Researcher: The target is a DRBM domain-containing protein from Amanita muscaria, possibly just one domain of it: MSTVGQPPISTAAPKVLLNNRCKGRANIEYETSKRGLDHQPTYTCAVQINGTTWGTGSGASKKDAENAAAAAAVKHGDERGAFNAF

The starting binder is a nanobody, numbered sequentially along its chain: QVQLVESGGGVVQPGRSLRLSCAASGSTSGLEAMGWYRQAPGKQRELVASINIGNGYTNYADSVKGRFTISRDNSKNTMYLQMNSLKPEDTAVYYCYARKVVRGGSGSLGIYEYWGQGTQVTVSS

Predicted complex (target, then binder):
Amino acid sequence: MSTVGQPPISTAAPKVLLNNRCKGRANIEYETSKRGLDHQPTYTCAVQINGTTWGTGSGASKKDAENAAAAAAVKHGDERGAFNAF
Amino acid sequence: QVQLVESGGGVVQPGRSLRLSCAASGSTSGLEAMGWYRQAPGKQRELVASINIGNGYTNYADSVKGRFTISRDNSKNTMYLQMNSLKPEDTAVYYCYARKVVRGGSGSLGIYEYWGQGTQVTVSS
Repeated sequence: MSTVGQPPISTAAPKVLLNNRCKGRANIEYETSKRGLDHQPTYTCAVQINGTTWGTGSGASKKDAENAAAAAAVKHGDERGAFNAF
Repeated sequence: QVQLVESGGGVVQPGRSLRLSCAASGSTSGLEAMGWYRQAPGKQRELVASINIGNGYTNYADSVKGRFTISRDNSKNTMYLQMNSLKPEDTAVYYCYARKVVRGGSGSLGIYEYWGQGTQVTVSS
């Protein structure tokens, strides 16, 4: 068992999960930037929910960075009970 | 860093009101959001209300909508929670919370969270 919580979860895209936690009622925006050498870039992403940054992530591609940011935001909201306002 | 100091908690009867205050001090530039969390004994900490500093967007837990109002004095780093029509289930320690975002030169982003010490609100007959 890798982690607690029965993640559907390893098969659900983190961006979809985040939207579901917000009940489809939030403005979710991903801000992604690139750094490093063009042949070995690193992408970083911050995800904002209604203008507030909830998570960040990084990866070898834009998609990976956005997924990591979304996963971090889901973890943030779950750990703090913050999704009860959506 | 950022220091948060709450005040205004107390013991009140159901149906009454309280107003919590939170003063922020220290390196407060870059604050993105402030808010209130609460934790009742044996329960997980939960968001009560938040306000985005830049755009003014407010969030409220469903359990407090229509009864609680978050506000901020734009000339001070002070945030308020007006709690009306208090119920026994609102009994908890209320924590002031702030979120600071710092952007690095390469586009990296640091997210920092700050918590007050908490103030007790008890609603009991």

Where does it sit?

Modeller: Its CDR loops meet the target's Asn50–Gly51 turn and the strand from Thr52 to Thr56, while its framework lies against the target's Arg80 to Asn84. Every structure and binding verdict here comes from computation, not experiment.

Researcher: Would swapping in glutamate 32 to glutamine in CDR1 and asparagine 52 to threonine in CDR2 improve predicted binding?

Modeller: No, a large setback. Glu32 hydrogen-bonds to the target's Thr53, and Asn52 to the target's Gly51 backbone and Thr52. The variant has no reliable pose, so neither change can be singled out.

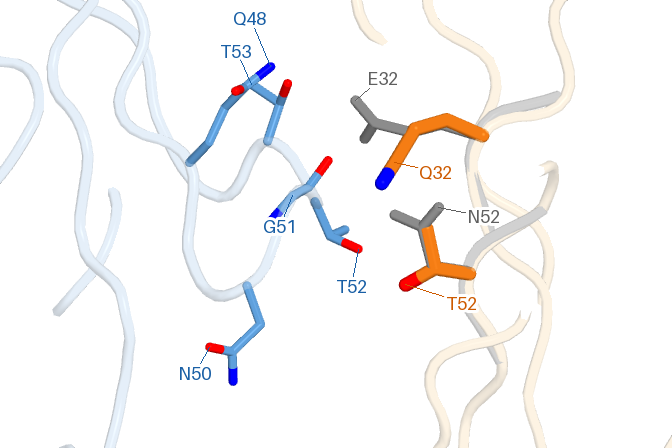
Glutamate 32 to glutamine and asparagine 52 to threonine, overlaid on the earlier pose, with old side chains gray, new ones orange and target residues, including Gly51 to Thr53, blue. Only one of the repeated predictions is pictured each time, with dashes for its possible hydrogen bonds; the text goes by what most predictions agree on, which may be fewer bonds.

Researcher: Is arginine 99 to lysine with glutamate 113 to isoleucine, both in CDR3, an upgrade?

Modeller: No, a steep predicted downgrade. Arg99 hydrogen-bonds to the target's His76 and the backbone of Thr53 and Trp54, while Glu113 forms a salt bridge with its Arg80. The new pose is uncertain, but isoleucine cannot pair with a charge, which may contribute.

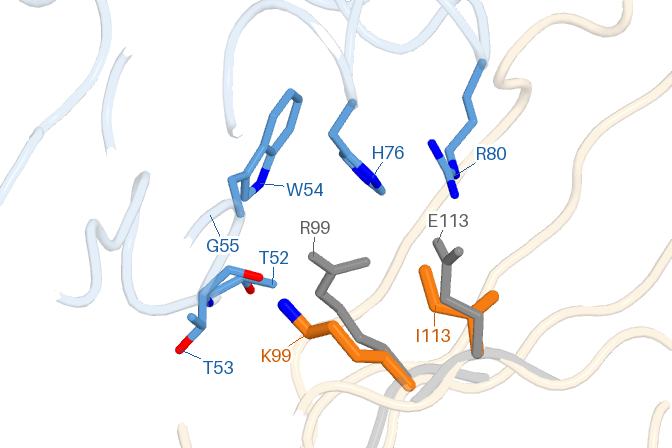
Arginine 99 to lysine and glutamate 113 to isoleucine, overlaid on the earlier pose near the target's Thr53, His76 and Arg80.

Researcher: With asparagine 52 to serine, tyrosine 57 to histidine and leucine 109 to tyrosine, does the binder retain less predicted affinity?

Modeller: Yes, it retains less. In CDR2, the shorter Ser52 loses both hydrogen bonds, and His57 rests on the target's Asn50 without bonding to it. In CDR3, Tyr109 covers the target's Ala46 and Thr56 as leucine does. The lost bonds, including one from framework Leu47 to the target's Gly81, plausibly explain the drop.

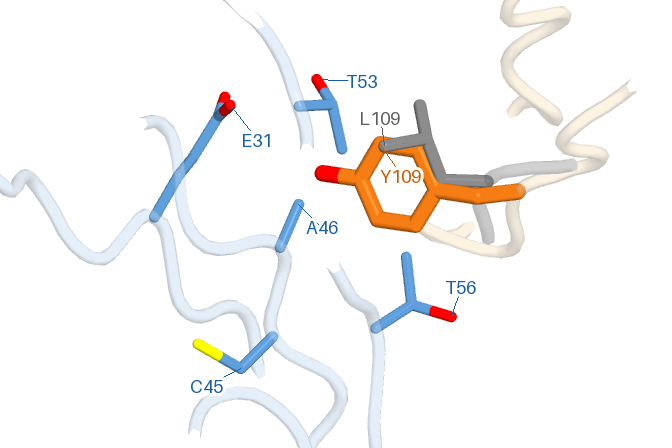
Leucine 109 to tyrosine beside the target's Ala46 and Thr56.

Researcher: Would arginine 99 to tyrosine with isoleucine 111 to leucine give us a better hit?

Modeller: No, a predicted setback. Ile111 in CDR3 lies on the target's Thr53, Gly55 and Thr56. Leucine branches differently and might fit that strand less well, but position 99 changes too, and the pose is too uncertain to tell.

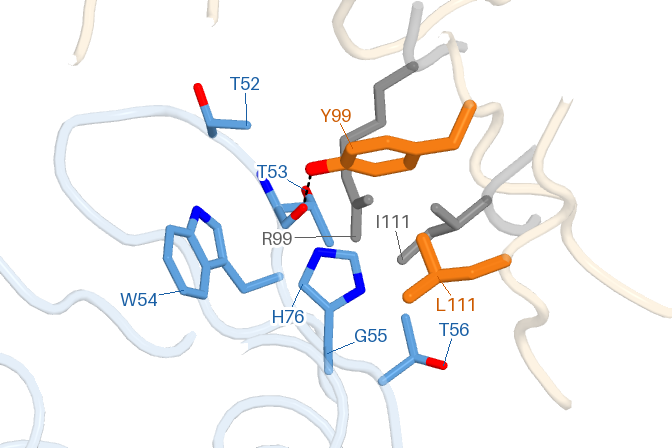
Arginine 99 to tyrosine and isoleucine 111 to leucine near the target's Thr52 to Thr56 and His76.

Researcher: Is arginine 99 to tryptophan with arginine 103 to tyrosine an upgrade?

Modeller: No, a predicted downgrade. Trp99 keeps the bond to the target's Thr53 backbone and lies against Thr52, Thr53 and His76, but loses arginine's other bonds. Tyr103, also in CDR3, gives up a salt bridge to the target's Glu31 and only grazes Gln48 and Thr53. Either change could be responsible.

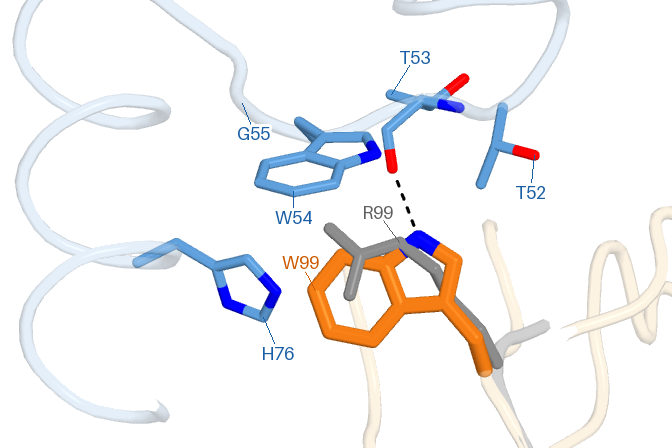
Arginine 99 to tryptophan beside the target's Thr52, Thr53 and His76.

Researcher: Does tyrosine 57 to phenylalanine with isoleucine 111 to tyrosine leave less predicted affinity?

Modeller: Yes, far less, and no dependable pose emerges. Phenylalanine lacks the hydroxyl for bonding to the target's Asn50, and a large ring at 111 may crowd the strand where isoleucine fits.

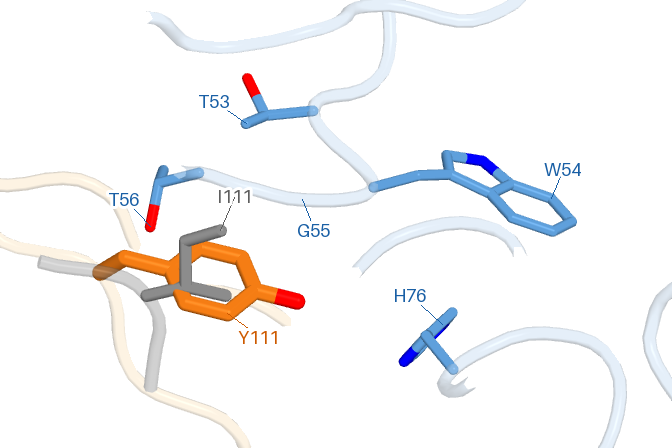
Isoleucine 111 to tyrosine, overlaid on the earlier pose by the target's Thr53 to Thr56.

Researcher: Would glycine 54 to lysine in CDR2 and tyrosine 112 to glutamate in CDR3 improve our hit?

Modeller: Yes, a predicted improvement, and this becomes the working design. Neither position touches the target steadily before or after, so the cause is unclear. Elsewhere, the binder's Asn59 gains contacts with the target's Asn50 and Phe86, and Leu47 with Ala85. The Leu47–Asn84 and Tyr57–Asn50 hydrogen bonds go, as does the Arg103–Glu31 salt bridge.

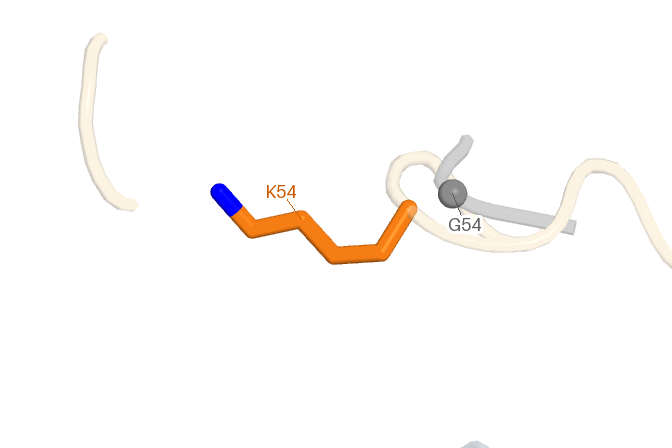
Glycine 54 to lysine, with no target residue near enough to draw.

Researcher: Is asparagine 59 to methionine with serine 108 to aspartate an upgrade?

Modeller: Yes, a predicted upgrade, and both carry forward. Met59 in CDR2 trades a hydrogen bond with the target's Asn50 for packing on Trp54, while still touching Ala85 and Phe86, a nonpolar patch suited to its flexible, greasy chain. In CDR3, Ser108 has no steady partner, whereas Asp108 forms a salt bridge with the target's Arg35 and a hydrogen bond with Ser58. Both look helpful, though their shares are unknown.

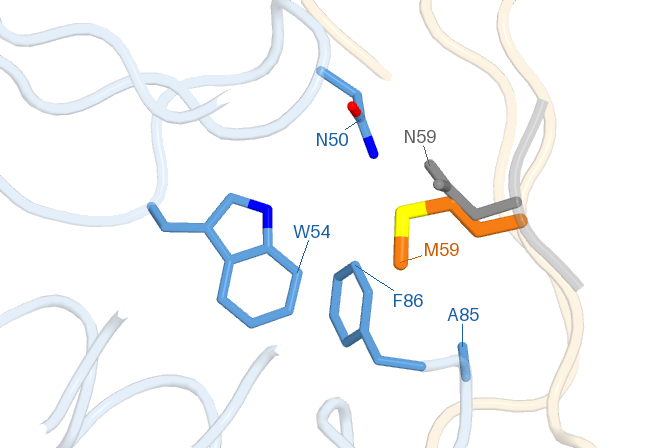
Asparagine 59 to methionine among the target's Asn50, Trp54, Ala85 and Phe86.

Researcher: Does the working design retain less predicted affinity with glutamate 32 to glutamine, asparagine 52 to threonine and serine 106 to aspartate?

Modeller: Yes, it retains less. Gln32 keeps the bonds to the target's Thr53, and Asp106 in CDR3 keeps a backbone bond to Arg35. The binder's new Thr52 still bonds to the target's Thr52 but merely rests on Gly51. These small differences don't clearly explain the drop.

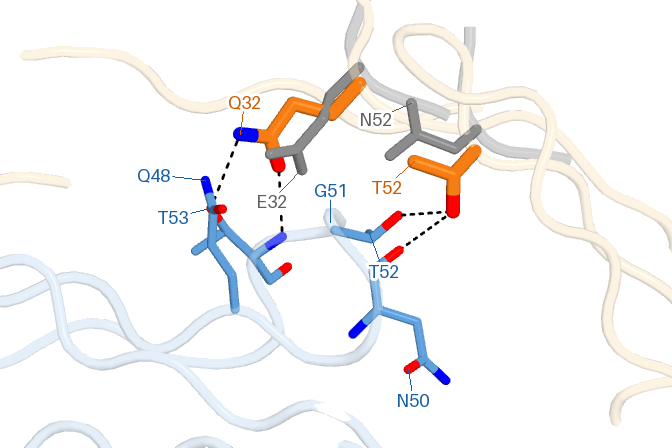
Glutamate 32 to glutamine and asparagine 52 to threonine near the target's Asn50 to Thr53.

Researcher: Would swapping in glutamate 32 to glutamine, arginine 99 to leucine and glycine 110 to histidine improve our hit?

Modeller: Yes, a predicted improvement, and all three join the working design. Gln32's neutral amide preserves the bonds to the target's Thr53. Leu99 gives up arginine's hydrogen bonds and hardly reaches the target, so those bonds seem dispensable here. His110, like glycine, just brushes the target's Thr56. The binder's Ala33 now packs against the target's Thr52, while Tyr57 loses a regained bond to Asn50. No single change clearly earns the credit.

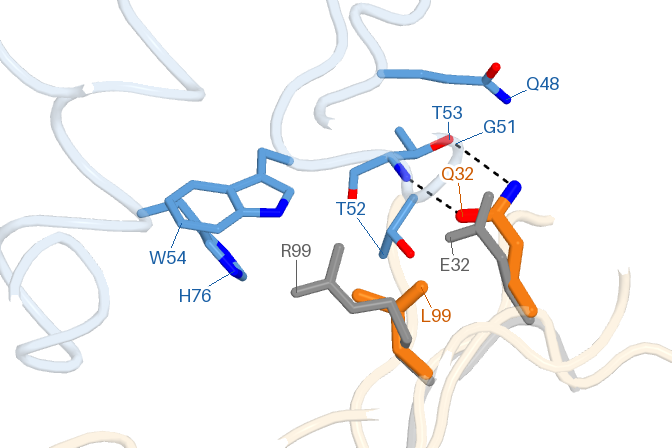
Glutamate 32 to glutamine and arginine 99 to leucine near the target's Thr52, Thr53 and His76.

Researcher: Is glycine 30 to serine, with asparagine 52 to threonine and histidine 110 to phenylalanine, an upgrade?

Modeller: No, more of a predicted sidegrade, so the working design stands. Position 30 in CDR1 stays out of steady contact, and Phe110 only skims the target's Thr56. Threonine at 52 keeps the bond to the target's Thr52 and bonds to the backbone of Asn50 instead of Gly51, apparently a fair exchange.

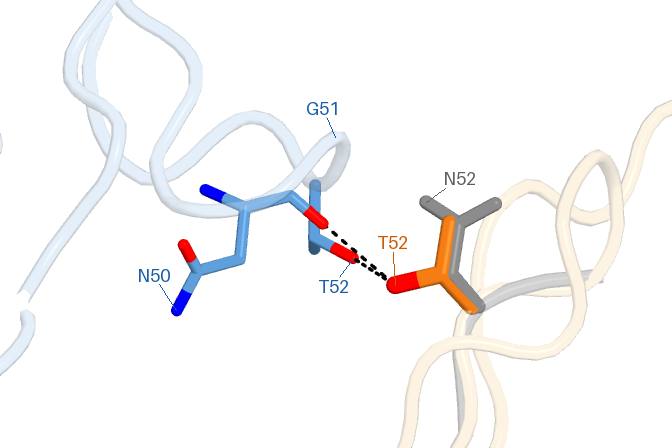
Asparagine 52 to threonine beside the target's Asn50, Gly51 and Thr52.

Researcher: Does glycine 30 to serine with serine 106 to aspartate leave less predicted affinity?

Modeller: No, about the same, and neither is kept. Ser30 finds no steady partner. Position 106 bonds to the target's Arg35 through its backbone, which either residue can do, and the added charge makes no salt bridge.

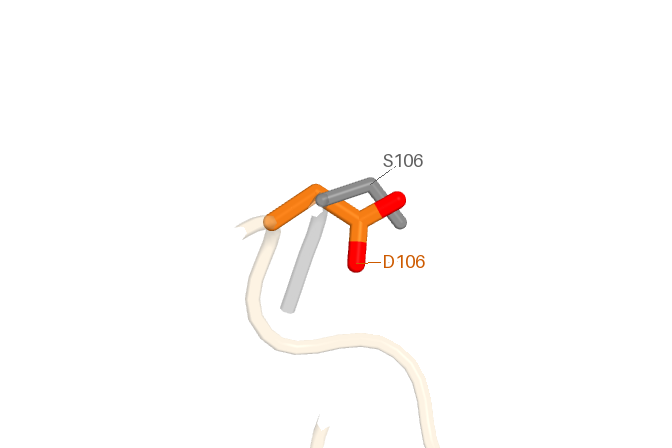
Serine 106 to aspartate, with no target residue close enough to show.

Researcher: Would tyrosine 57 to asparagine, methionine 59 to valine and glutamate 113 to glutamine improve our hit?

Modeller: No, a large predicted setback, without a trustworthy pose. Smaller residues at 57 and 59 may lose packing on the target's Asn50, Ala85 and Phe86, and glutamine lacks the charge that pairs with its Arg80.

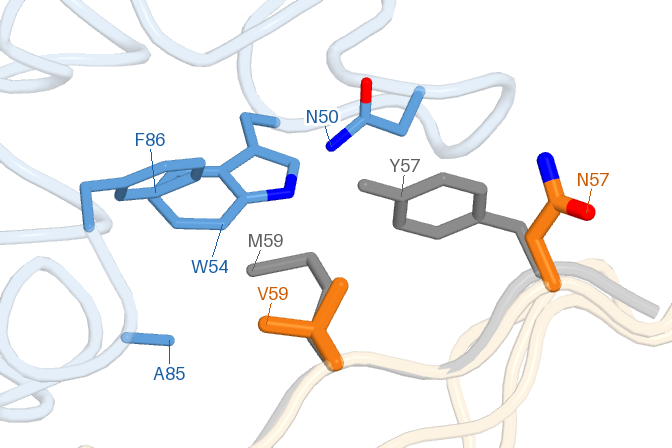
Methionine 59 to valine and tyrosine 57 to asparagine, overlaid on the earlier pose near the target's Asn50, Ala85 and Phe86.

Researcher: Is asparagine 52 to isoleucine, with asparagine 55 to tyrosine and leucine 109 to methionine, an upgrade?

Modeller: No, a severe predicted downgrade, with no settled pose. The two CDR2 asparagines hydrogen-bond to the target's Asn50-to-Thr52 stretch, and isoleucine and tyrosine may suit that polar turn poorly. Replacing Leu109 could also disturb its packing on the target's Thr44 and Thr56.

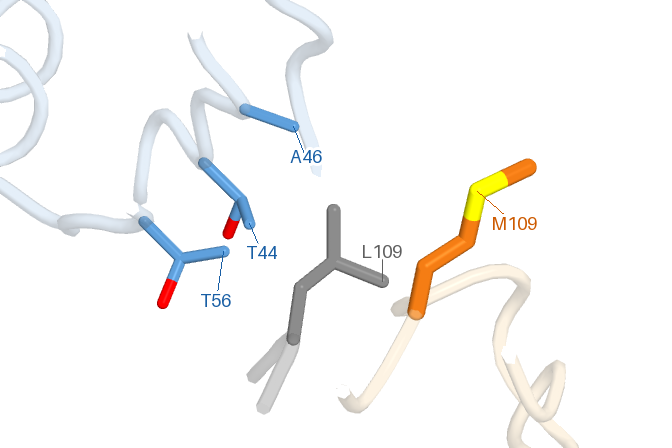
Leucine 109 to methionine, overlaid on the earlier pose by the target's Thr44, Ala46 and Thr56.

Researcher: Does tyrosine 57 to phenylalanine with glutamate 113 to lysine leave less predicted affinity?

Modeller: Yes, far less. Phe57 still rests on the target's Asn50, but Lys113 loses the Arg80 salt bridge and only grazes His76. Framework bonds from Glu46 and Leu47 to the target's Asn84 and Gly81 also vanish. Reversing the charge near an arginine is the likelier cause, though it isn't isolated.

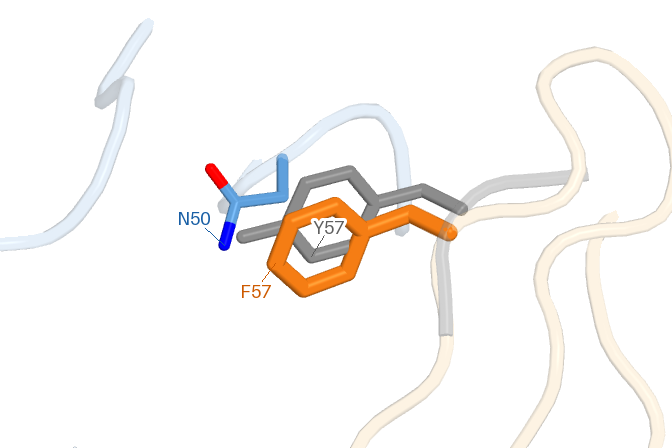
Tyrosine 57 to phenylalanine beside the target's Asn50.

Researcher: Would serine 106 to aspartate with histidine 110 to phenylalanine improve our hit?

Modeller: No, a lateral move in the predictions. The backbone bond to the target's Arg35 persists, and either ring at 110 scarcely meets Thr56.

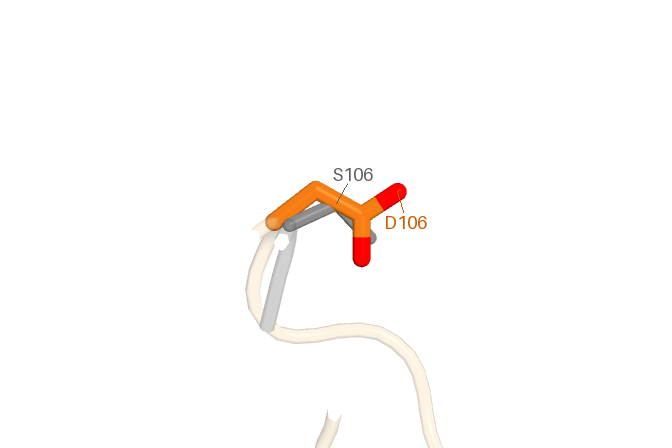
Serine 106 to aspartate, with no target residue within drawing range.

Researcher: Which design is best overall?

Modeller: The working design, carrying Gln32, Lys54, Met59, Leu99, Asp108, His110 and Glu112. It is predicted to bind far better than the start, with a confidently modelled interface: QVQLVESGGGVVQPGRSLRLSCAASGSTSGLQAMGWYRQAPGKQRELVASINIKNGYTMYADSVKGRFTISRDNSKNTMYLQMNSLKPEDTAVYYCYALKVVRGGSGDLHIEEYWGQGTQVTVSS

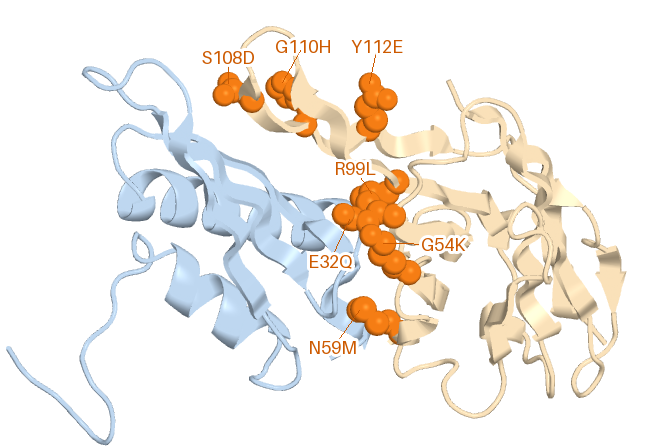
The final complex, target pale blue and binder pale orange, with side chains that differ from the start as orange spheres.

Researcher: What does this target want from a binder?

Modeller: The predictions favor acidic residues at binder positions 108 and 113, facing the target's Arg35 and Arg80. They favor nonpolar packing from Met59 on the target's Ala85 and Phe86, and from Leu109 and Ile111 along its strands. Hydrogen-bonding side chains suit binder positions 32, 52 and 55, opposite the target's Asn50 to Thr53, with Tyr57 resting on Asn50. Framework Tyr37, Glu46, Leu47 and Asp62 hold the target's Arg80-to-Asn84 stretch. Binder positions 30, 106 and 110 look tolerant.

The predictions argue against removing the charge at 113, putting aromatics at 99, replacing Tyr57 or Ile111, or stripping CDR2 of hydrogen bonds. Those changes all come with others, so each warning is an inference.